# A minibinder for a xylose isomerase-like TIM barrel protein

The target is a xylose isomerase-like TIM barrel domain-containing protein from a Verrucomicrobiota bacterium.

Target sequence: MLDEIAAPHVGYWHDMGHIQIKENLGFLDHAEWLRTIAHRTIGCHMQDVNWPGQDHQPPFLGDMKLEPLTRLLPENCQIVWELSPRLSSEEVIQSRGIWKERFGE

Starting binder: KKKFPVFEAEYNDNDDDDDDDDDDYYIRIYVVDDDDGDLVAFVRNEDDDEPRVAVFDSPNFDTLANLVKRYLKRRYGVDDDDVRIIVDDD

Predicted starting complex, target first:
């Protein structure tokens, strides 16, 4: 049975920072990648990046054009923030406030 | 293990593996007095070379705890029974 090995429930988890760093290094177009992989995307590890590679920064407080990229995620994509432990709680809370304003939560 | 959110793992065979420092894991939920009244959880795993803090919020403690437990199970394979959640007030 050729289809018993298929894993249709296996999904892609997008790392927003890792892919942004690859774009910053010139290896790909981040938005084009998100559009290409959208049909497989089930989750996203959310973060911002300070140019060129300081990742795990609070969303909207770094250098990424984060809002248009995030809107390319599928509607049912599970978004989980994973940030630097060096951030203060105040920075994280500020970031979540901006997030709620932009995405209507 | 005492830097930020720490969660306690059950010490069955996995705790006896003891590749973590003291194998105590506590999830600290930082209570935020904002317009929405959200509870905010900061979840850190100290075993990584580049440790990360996952962030969750909810106005409901049980919902928040379940979000954290689901994340720990998916990300690190931690069973729900191995998680201890500590609420921090500020």
């Amino acid at each position: 049975m050729l289809d018993e090995i298929a894993a249709p429930h296996v999904g892609y988890w997008h790392d927003m920072g890792h892919i942004q760093i690859k774009e910053n290094l010139g290896f790909l177009d981040h938005a084009e990648w998100l559009r290409t992989i959208a049909h497989r995307t089930i989750g996203c590890h959310m973060q911002d990046v300070n140019w060129p590679g300081q990742d795990h920064q609070p969303p909207f407080l770094g250098d990424m054009k984060l809002e248009p990229l995030t809107r390319l995620l599928p509607e049912n994509c599970q978004i989980v923030w994973e940030l630097s432990p060096r951030l203060s709680s105040e920075e994280v809370i500020q970031s979540r406030g901006i997030w709620k304003e932009r995405f209507g939560e | 293990k005492k830097k930020f959110p720490v969660f306690e793992a059950e010490y069955n065979d996995n705790d006896d593996d003891d590749d973590d420092d003291d194998d105590d894991y506590y999830i600290r939920i930082y209570v935020v007095d904002d317009d929405d009244g959200d509870l905010v959880a900061f979840v850190r795993n100290e075993d990584d070379d580049e440790p990360r803090v996952a962030v969750f919020d909810s106005p409901n403690f049980d919902t928040l705890a379940n979000l954290v437990k689901r994340y720990l199970k998916r990300r690190y394979g931690v069973d729900d029974d191995d998680v201890r959640i500590i609420v921090d007030d500020d």

All structures and binding effects described here are computed predictions, not measurements.

## The binder's sheet and its surroundings

What does p.Arg52Ile do in the binder's third strand? The design ranks far worse, and the starting binder remains the reference, the best design so far. Arg52 hydrogen-bonds to the target's His56 and rests against it. Isoleucine cannot make that bond, but the mutant has no reliable modelled pose, so the cause is uncertain.

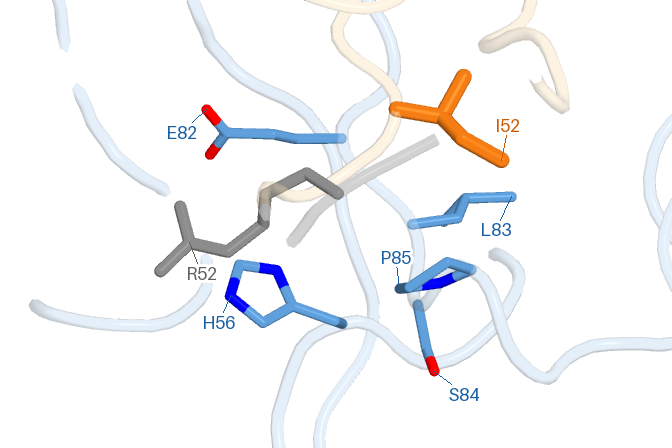
The p.Arg52Ile site near target His56 and Glu82, with the old side chain gray, the new one orange and target residues blue. Dashes in these pictures mark polar contacts in a single prediction; the description keeps to bonds found in a majority of the models.

How does p.Tyr30Val + p.Arg70Leu fare, changing the first strand and the helix? Predicted binding is about the same, and the reference stays. Neither tyrosine nor valine at binder position 30 holds a steady target contact. Arg70 only grazes the target's Gln78, and Leu70 makes no lasting contact, so there seems little to lose.

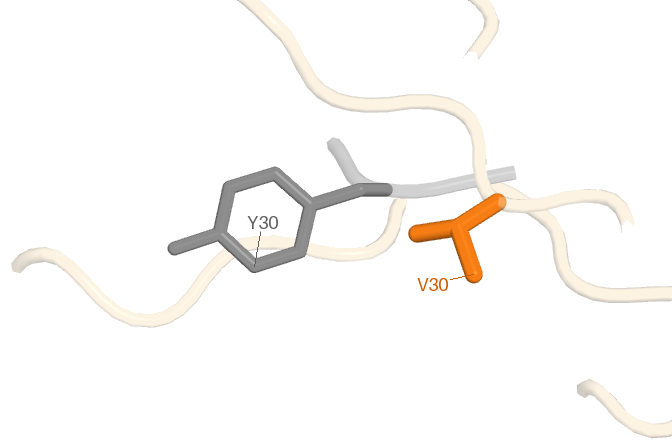
The p.Tyr30Val site, with the old binder laid onto the new pose and no target residue close enough to draw.

What follows from p.Val53Met in the third strand? Predicted binding is stronger, and this design becomes the reference. Both residues pair their backbone with the target's Leu83 and lie against its Pro85, but methionine also reaches Ser84. The binder's Arg44 gains a hydrogen bond to the Pro85 backbone. A longer, flexible, nonpolar side chain probably fits this target loop more fully.

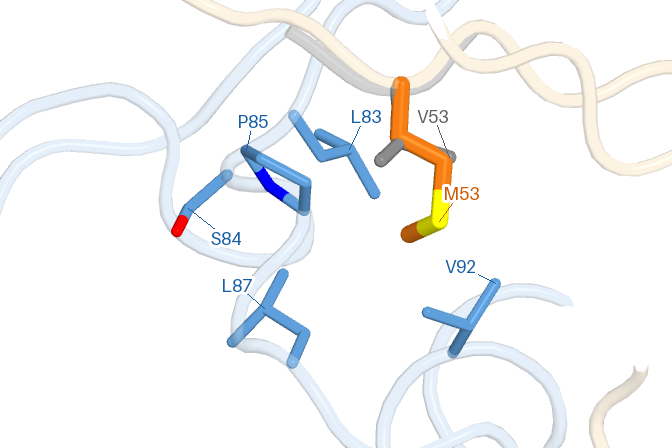
The p.Val53Met mutation beside target Leu83, Ser84 and Pro85.

What happens with p.Phe42Ile in the second strand? The result is a large predicted loss, and the mutation is dropped. Phe42 sits against Val92 in a target helix, whereas the mutant cannot be placed with confidence. Isoleucine is also hydrophobic, so the ring's reach or flat shape may be what matters.

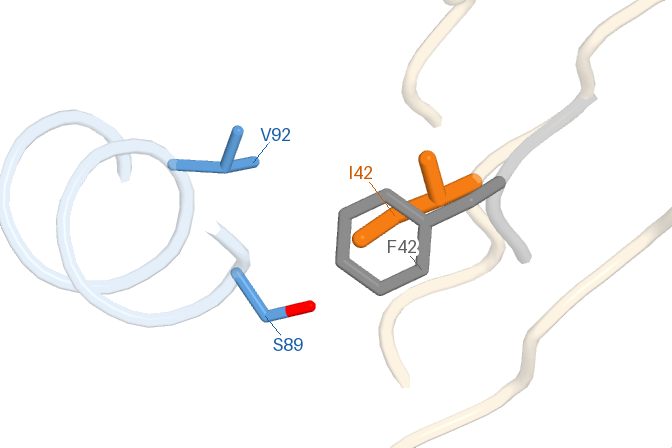
The p.Phe42Ile site with target Ser89 and Val92.

What is the effect of reversing a third-strand charge with p.Arg52Glu? This design is predicted to bind more weakly and is set aside. The contacts with the target's His56 disappear, and the new carboxylate lies near the target's Glu82, where like charges probably repel. Among other losses, the binder's Asp36 gives up its salt bridge to the target's Lys100.

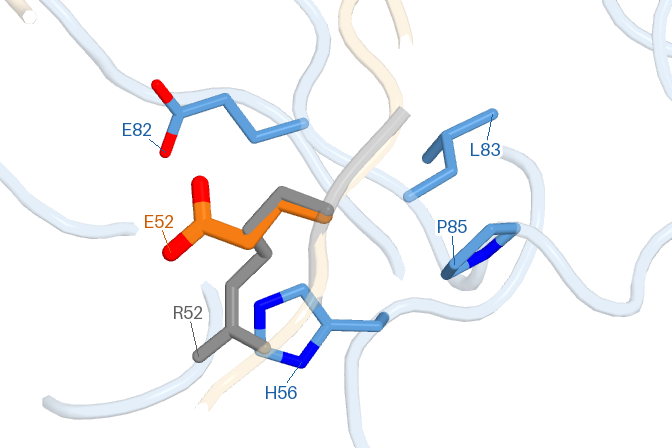
The p.Arg52Glu mutation near target His56 and Glu82.

And p.Asp57Phe, farther along the same strand? It comes out ahead in the prediction and joins Met53 in the reference. Asp57 forms a salt bridge with the target's Arg96. Phenylalanine surrenders that bridge but still lies against Arg96 and adds contact with the target's Trp81. A ring can pack well against both tryptophan and arginine, which plausibly outweighs an exposed charge pair, even though the binder's Arg44 stops packing against target Pro85.

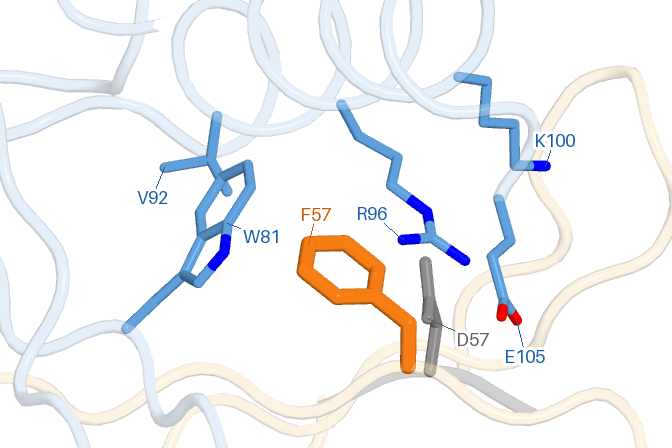
The p.Asp57Phe mutation among target Trp81, Val92, Arg96 and Lys100.

## The helix and the neighbouring strands

How does the binder's helix respond to p.Tyr71Arg? Predicted binding is weaker, so tyrosine stays. Tyr71 lies against the target's Val80 and Glu82 and hydrogen-bonds to the latter. Arginine offers only a salt bridge to Glu82, while the binder's Arg74 and Arg75 lose contacts with the target's Trp13 and His45. The ring appears to seat the helix better than a charge pair does.

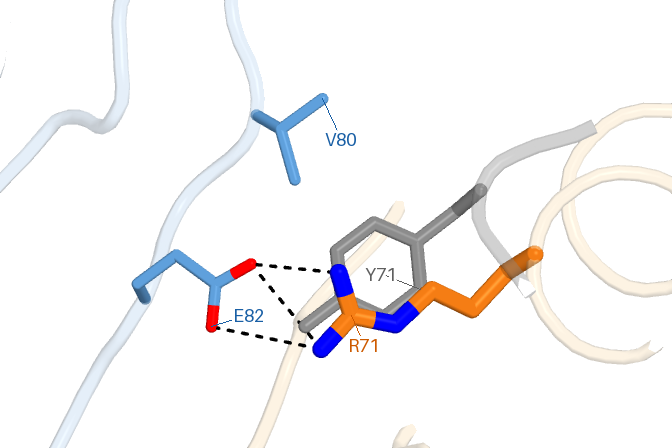
The p.Tyr71Arg mutation facing target Val80 and Glu82.

What does p.Arg52Ile do now that the binder carries Met53 and Phe57? It ranks worse than the reference and is not kept. This time a pose is available: Ile52 touches the target's His56 and Glu82 but lacks arginine's hydrogen bond to His56. In this setting, the added packing apparently does not make up for the lost polar contact.

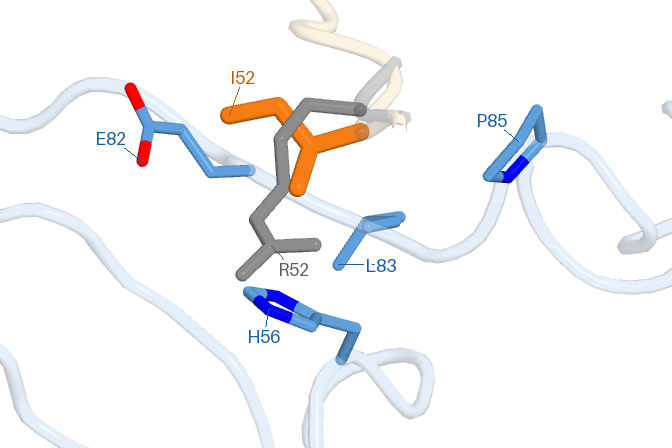
The p.Arg52Ile mutation with target His56, Glu82, Leu83 and Pro85.

What comes of p.Phe4Leu + p.Phe42Leu, in the N-terminal loop and second strand? The pair comes out behind in the prediction, and both phenylalanines remain. Binder position 4 loses its contact with the target's Ile93, while Leu42 still meets target Ser89 and Val92. Some packing appears elsewhere, but the binder's helix loses contacts with target His45 and Glu82. This step cannot separate the two mutations.

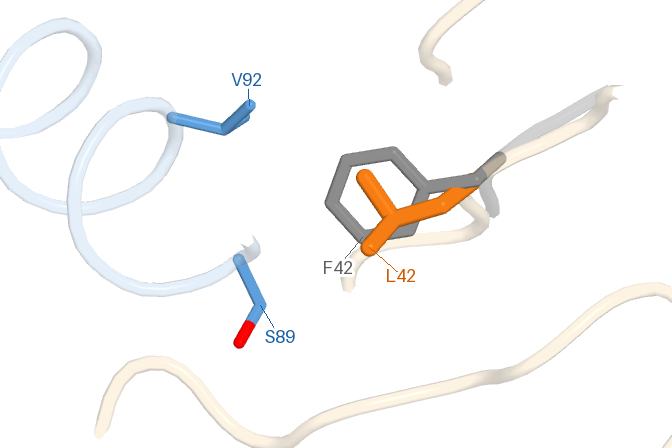
The p.Phe42Leu mutation beside target Ser89 and Val92.

Back in the helix, what does p.Arg74Leu bring? It brings a predicted loss, leaving the reference unchanged. Leucine keeps arginine's contact with the target's Trp13 but cannot hydrogen-bond to its His45. The binder's Arg75 also loses its salt bridge to target Glu82. Position 74 seems to benefit from a polar tip as well as a hydrocarbon stem.

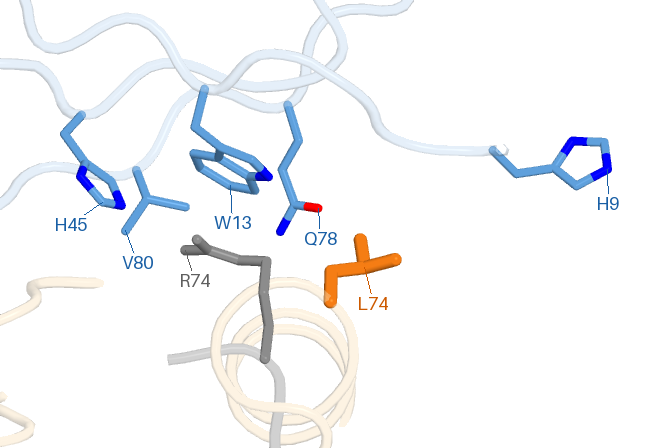
The p.Arg74Leu mutation near target Trp13, His45 and Gln78.

## The third strand and the loops

How does p.Glu46Arg + p.Met53Arg perform, with one mutation in a loop and one in the third strand? Predicted binding is much weaker, and neither is retained. Binder position 46 has no steady target contact before or after. Arg53 keeps the backbone pairing with target Leu83 and still touches Pro85, but loses Ser84, and nearby packing on target Ser89 and Val92 thins. A charge may suit this largely nonpolar spot poorly, although Arg46 could also contribute.

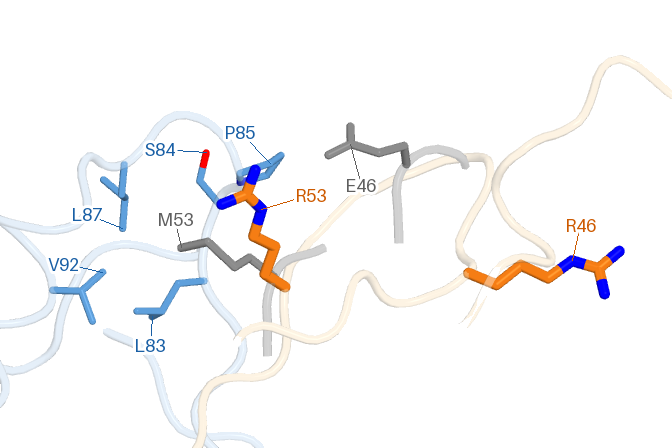
The p.Glu46Arg + p.Met53Arg mutations, with target Leu83, Ser84 and Pro85 drawn.

What changes with p.Phe57Met in the third strand? The design ranks worse, so Phe57 stays. Methionine touches the same target residues, Trp81 and Arg96, and elsewhere packing is both gained and lost. The contacts alone do not explain the result. A rigid, flat ring may simply fit between these partners better than a flexible chain.

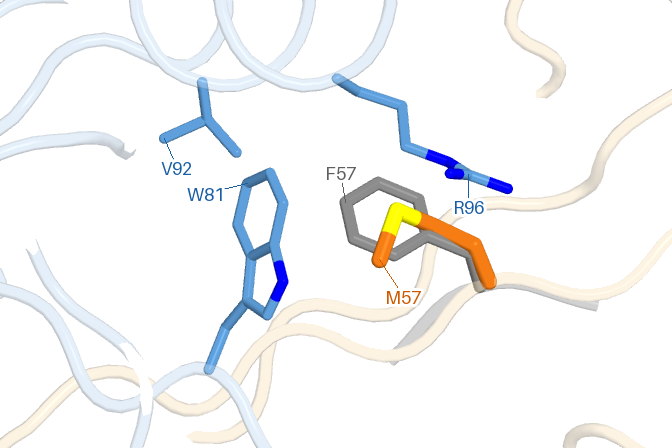
The p.Phe57Met mutation with target Trp81, Val92 and Arg96.

What about p.Arg52Ile + p.Ala54Val, both in the third strand? This design is predicted to bind more tightly, and both mutations enter the reference. Ile52 again trades the hydrogen bond to target His56 for packing on His56 and Glu82. Val54 only brushes target Val80 and Trp81, much as alanine brushed Trp81 and Glu82. Elsewhere, binder Asp34 gains contact with target Ile93, Phe57 with Val92, and Leu67 forms a backbone hydrogen bond to Gln78, while a few contacts vanish, including binder Asp38's salt bridge to target Arg96.

Because p.Arg52Ile alone ranks worse against the same reference, Val54 makes the difference when Ile52 is present. Valine favors strand conformations and may steady this edge of the sheet, though it is never tested alone.

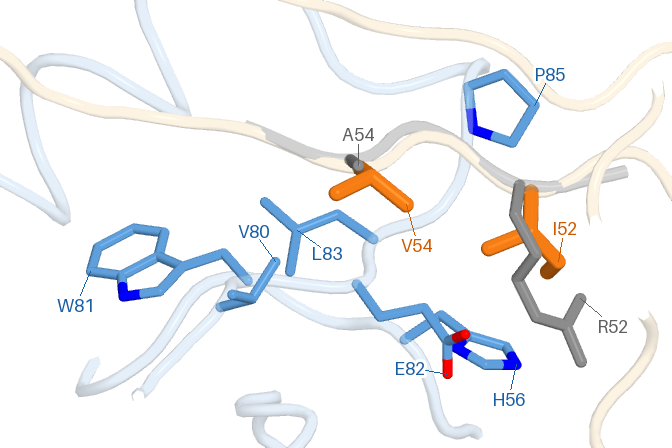
The p.Arg52Ile + p.Ala54Val mutations along target His56, Val80, Trp81 and Glu82.

What does p.Lys1Met do at the binder's N-terminus? The prediction is essentially unchanged, and the reference stands. Neither side chain makes a lasting contact with the target. The binder's Arg44 regains packing on target Pro85, with no evident benefit.

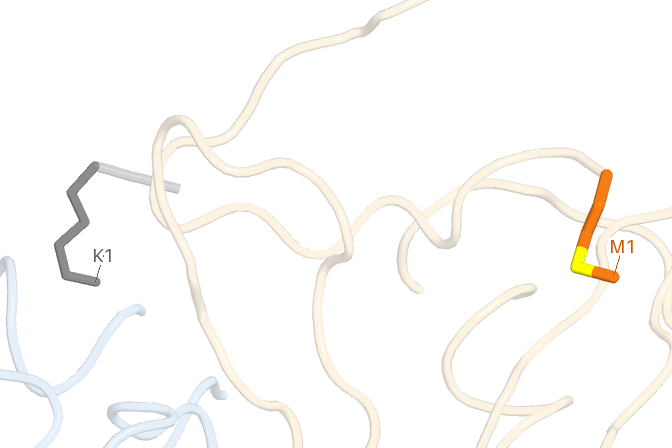
The p.Lys1Met site, with the old binder laid onto the new pose and no target residue near enough to show.

Where does p.Arg44Ala + p.Ile52His lead, in the second and third strands? It ranks far worse and is discarded. His52 keeps the packing on target His56 and Glu82 and adds a hydrogen bond to His56, but Ala44 cannot make arginine's bond to the target's Pro85 backbone. The pose shifts, and binder Phe42 and Met53 lose touch with target Ser89 and Ser84, respectively. Arg44 may be an anchor, but neither mutation is isolated.

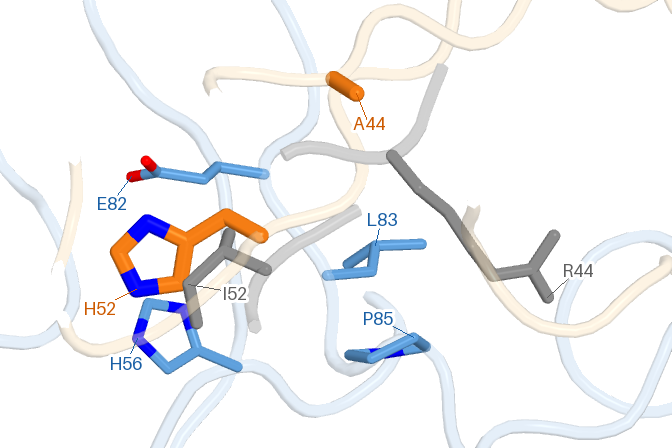
The p.Arg44Ala + p.Ile52His mutations, with target His56, Glu82 and Pro85 drawn.

What results from p.Ile52Met + p.Phe57Ile, at either end of the third strand? The predicted loss is large, and the reference is kept. Before the change, Ile52 meets target His56 and Glu82, and Phe57 meets target Trp81, Val92 and Arg96. Afterward no dependable pose emerges. The outcome fits a preference for a ring at position 57, but Met52 may share responsibility.

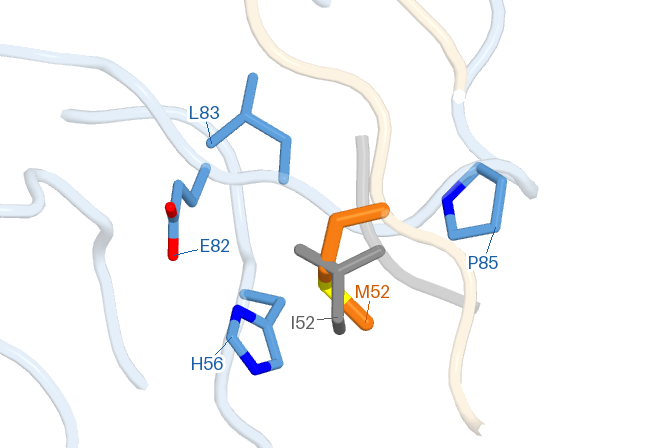
The p.Ile52Met site near target His56 and Glu82.

## What the target wants from a binder

The best design carries p.Arg52Ile + p.Val53Met + p.Ala54Val + p.Asp57Phe. It ranks far better than the start, and its interface is predicted with confidence.

Final binder: KKKFPVFEAEYNDNDDDDDDDDDDYYIRIYVVDDDDGDLVAFVRNEDDDEPIMVVFFSPNFDTLANLVKRYLKRRYGVDDDDVRIIVDDD

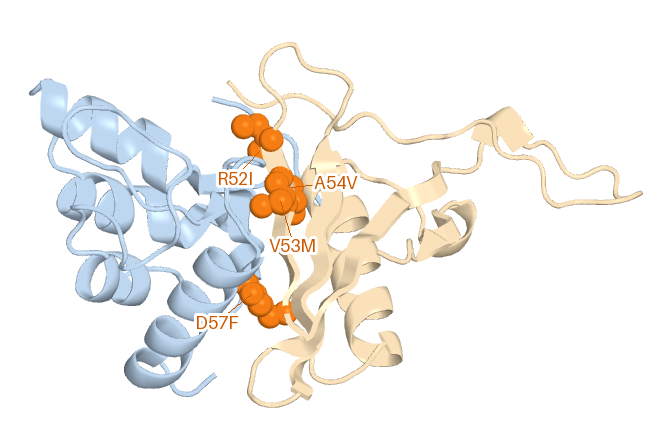
The final complex, with the target pale blue, the binder pale orange and the side chains that differ from the start as orange spheres.

The predictions favor a binder strand that pairs with the target's own, through backbone hydrogen bonds from binder positions 53 and 55 to target Leu83 and Trp81. Along it, they favor a long nonpolar side chain at 53, against target Ser84 and Pro85, and an aromatic ring at 57, against target Trp81, Val92 and Arg96. Position 52 depends on context: arginine is preferred beside Ala54, while isoleucine comes out ahead only together with Val54.

On one flank, the modelled interface relies on binder Phe42 against target Ser89 and Val92. Binder Arg44 bonds to the target's Pro85 backbone, and Asp34, Asp36 and Asp38 pair with target Lys100, although none of these four is tested alone. On the other flank, the predictions favor a ring with a hydrogen-bonding group at binder position 71, which finally meets target Trp13, His45 and Val80. They also favor a long, polar-tipped residue at 74, which finally bonds to the backbone of target Ile42 and Asn76.

The predictions argue against placing an acid near target Glu82, replacing the binder's rings at 42, 57 or 71 with the nonaromatic residues tried, or removing the polar tip at 74. More tentatively, they discourage a charge at 53 and a short side chain at 44. The mutations tried at binder positions 1, 30 and 70 make little predicted difference.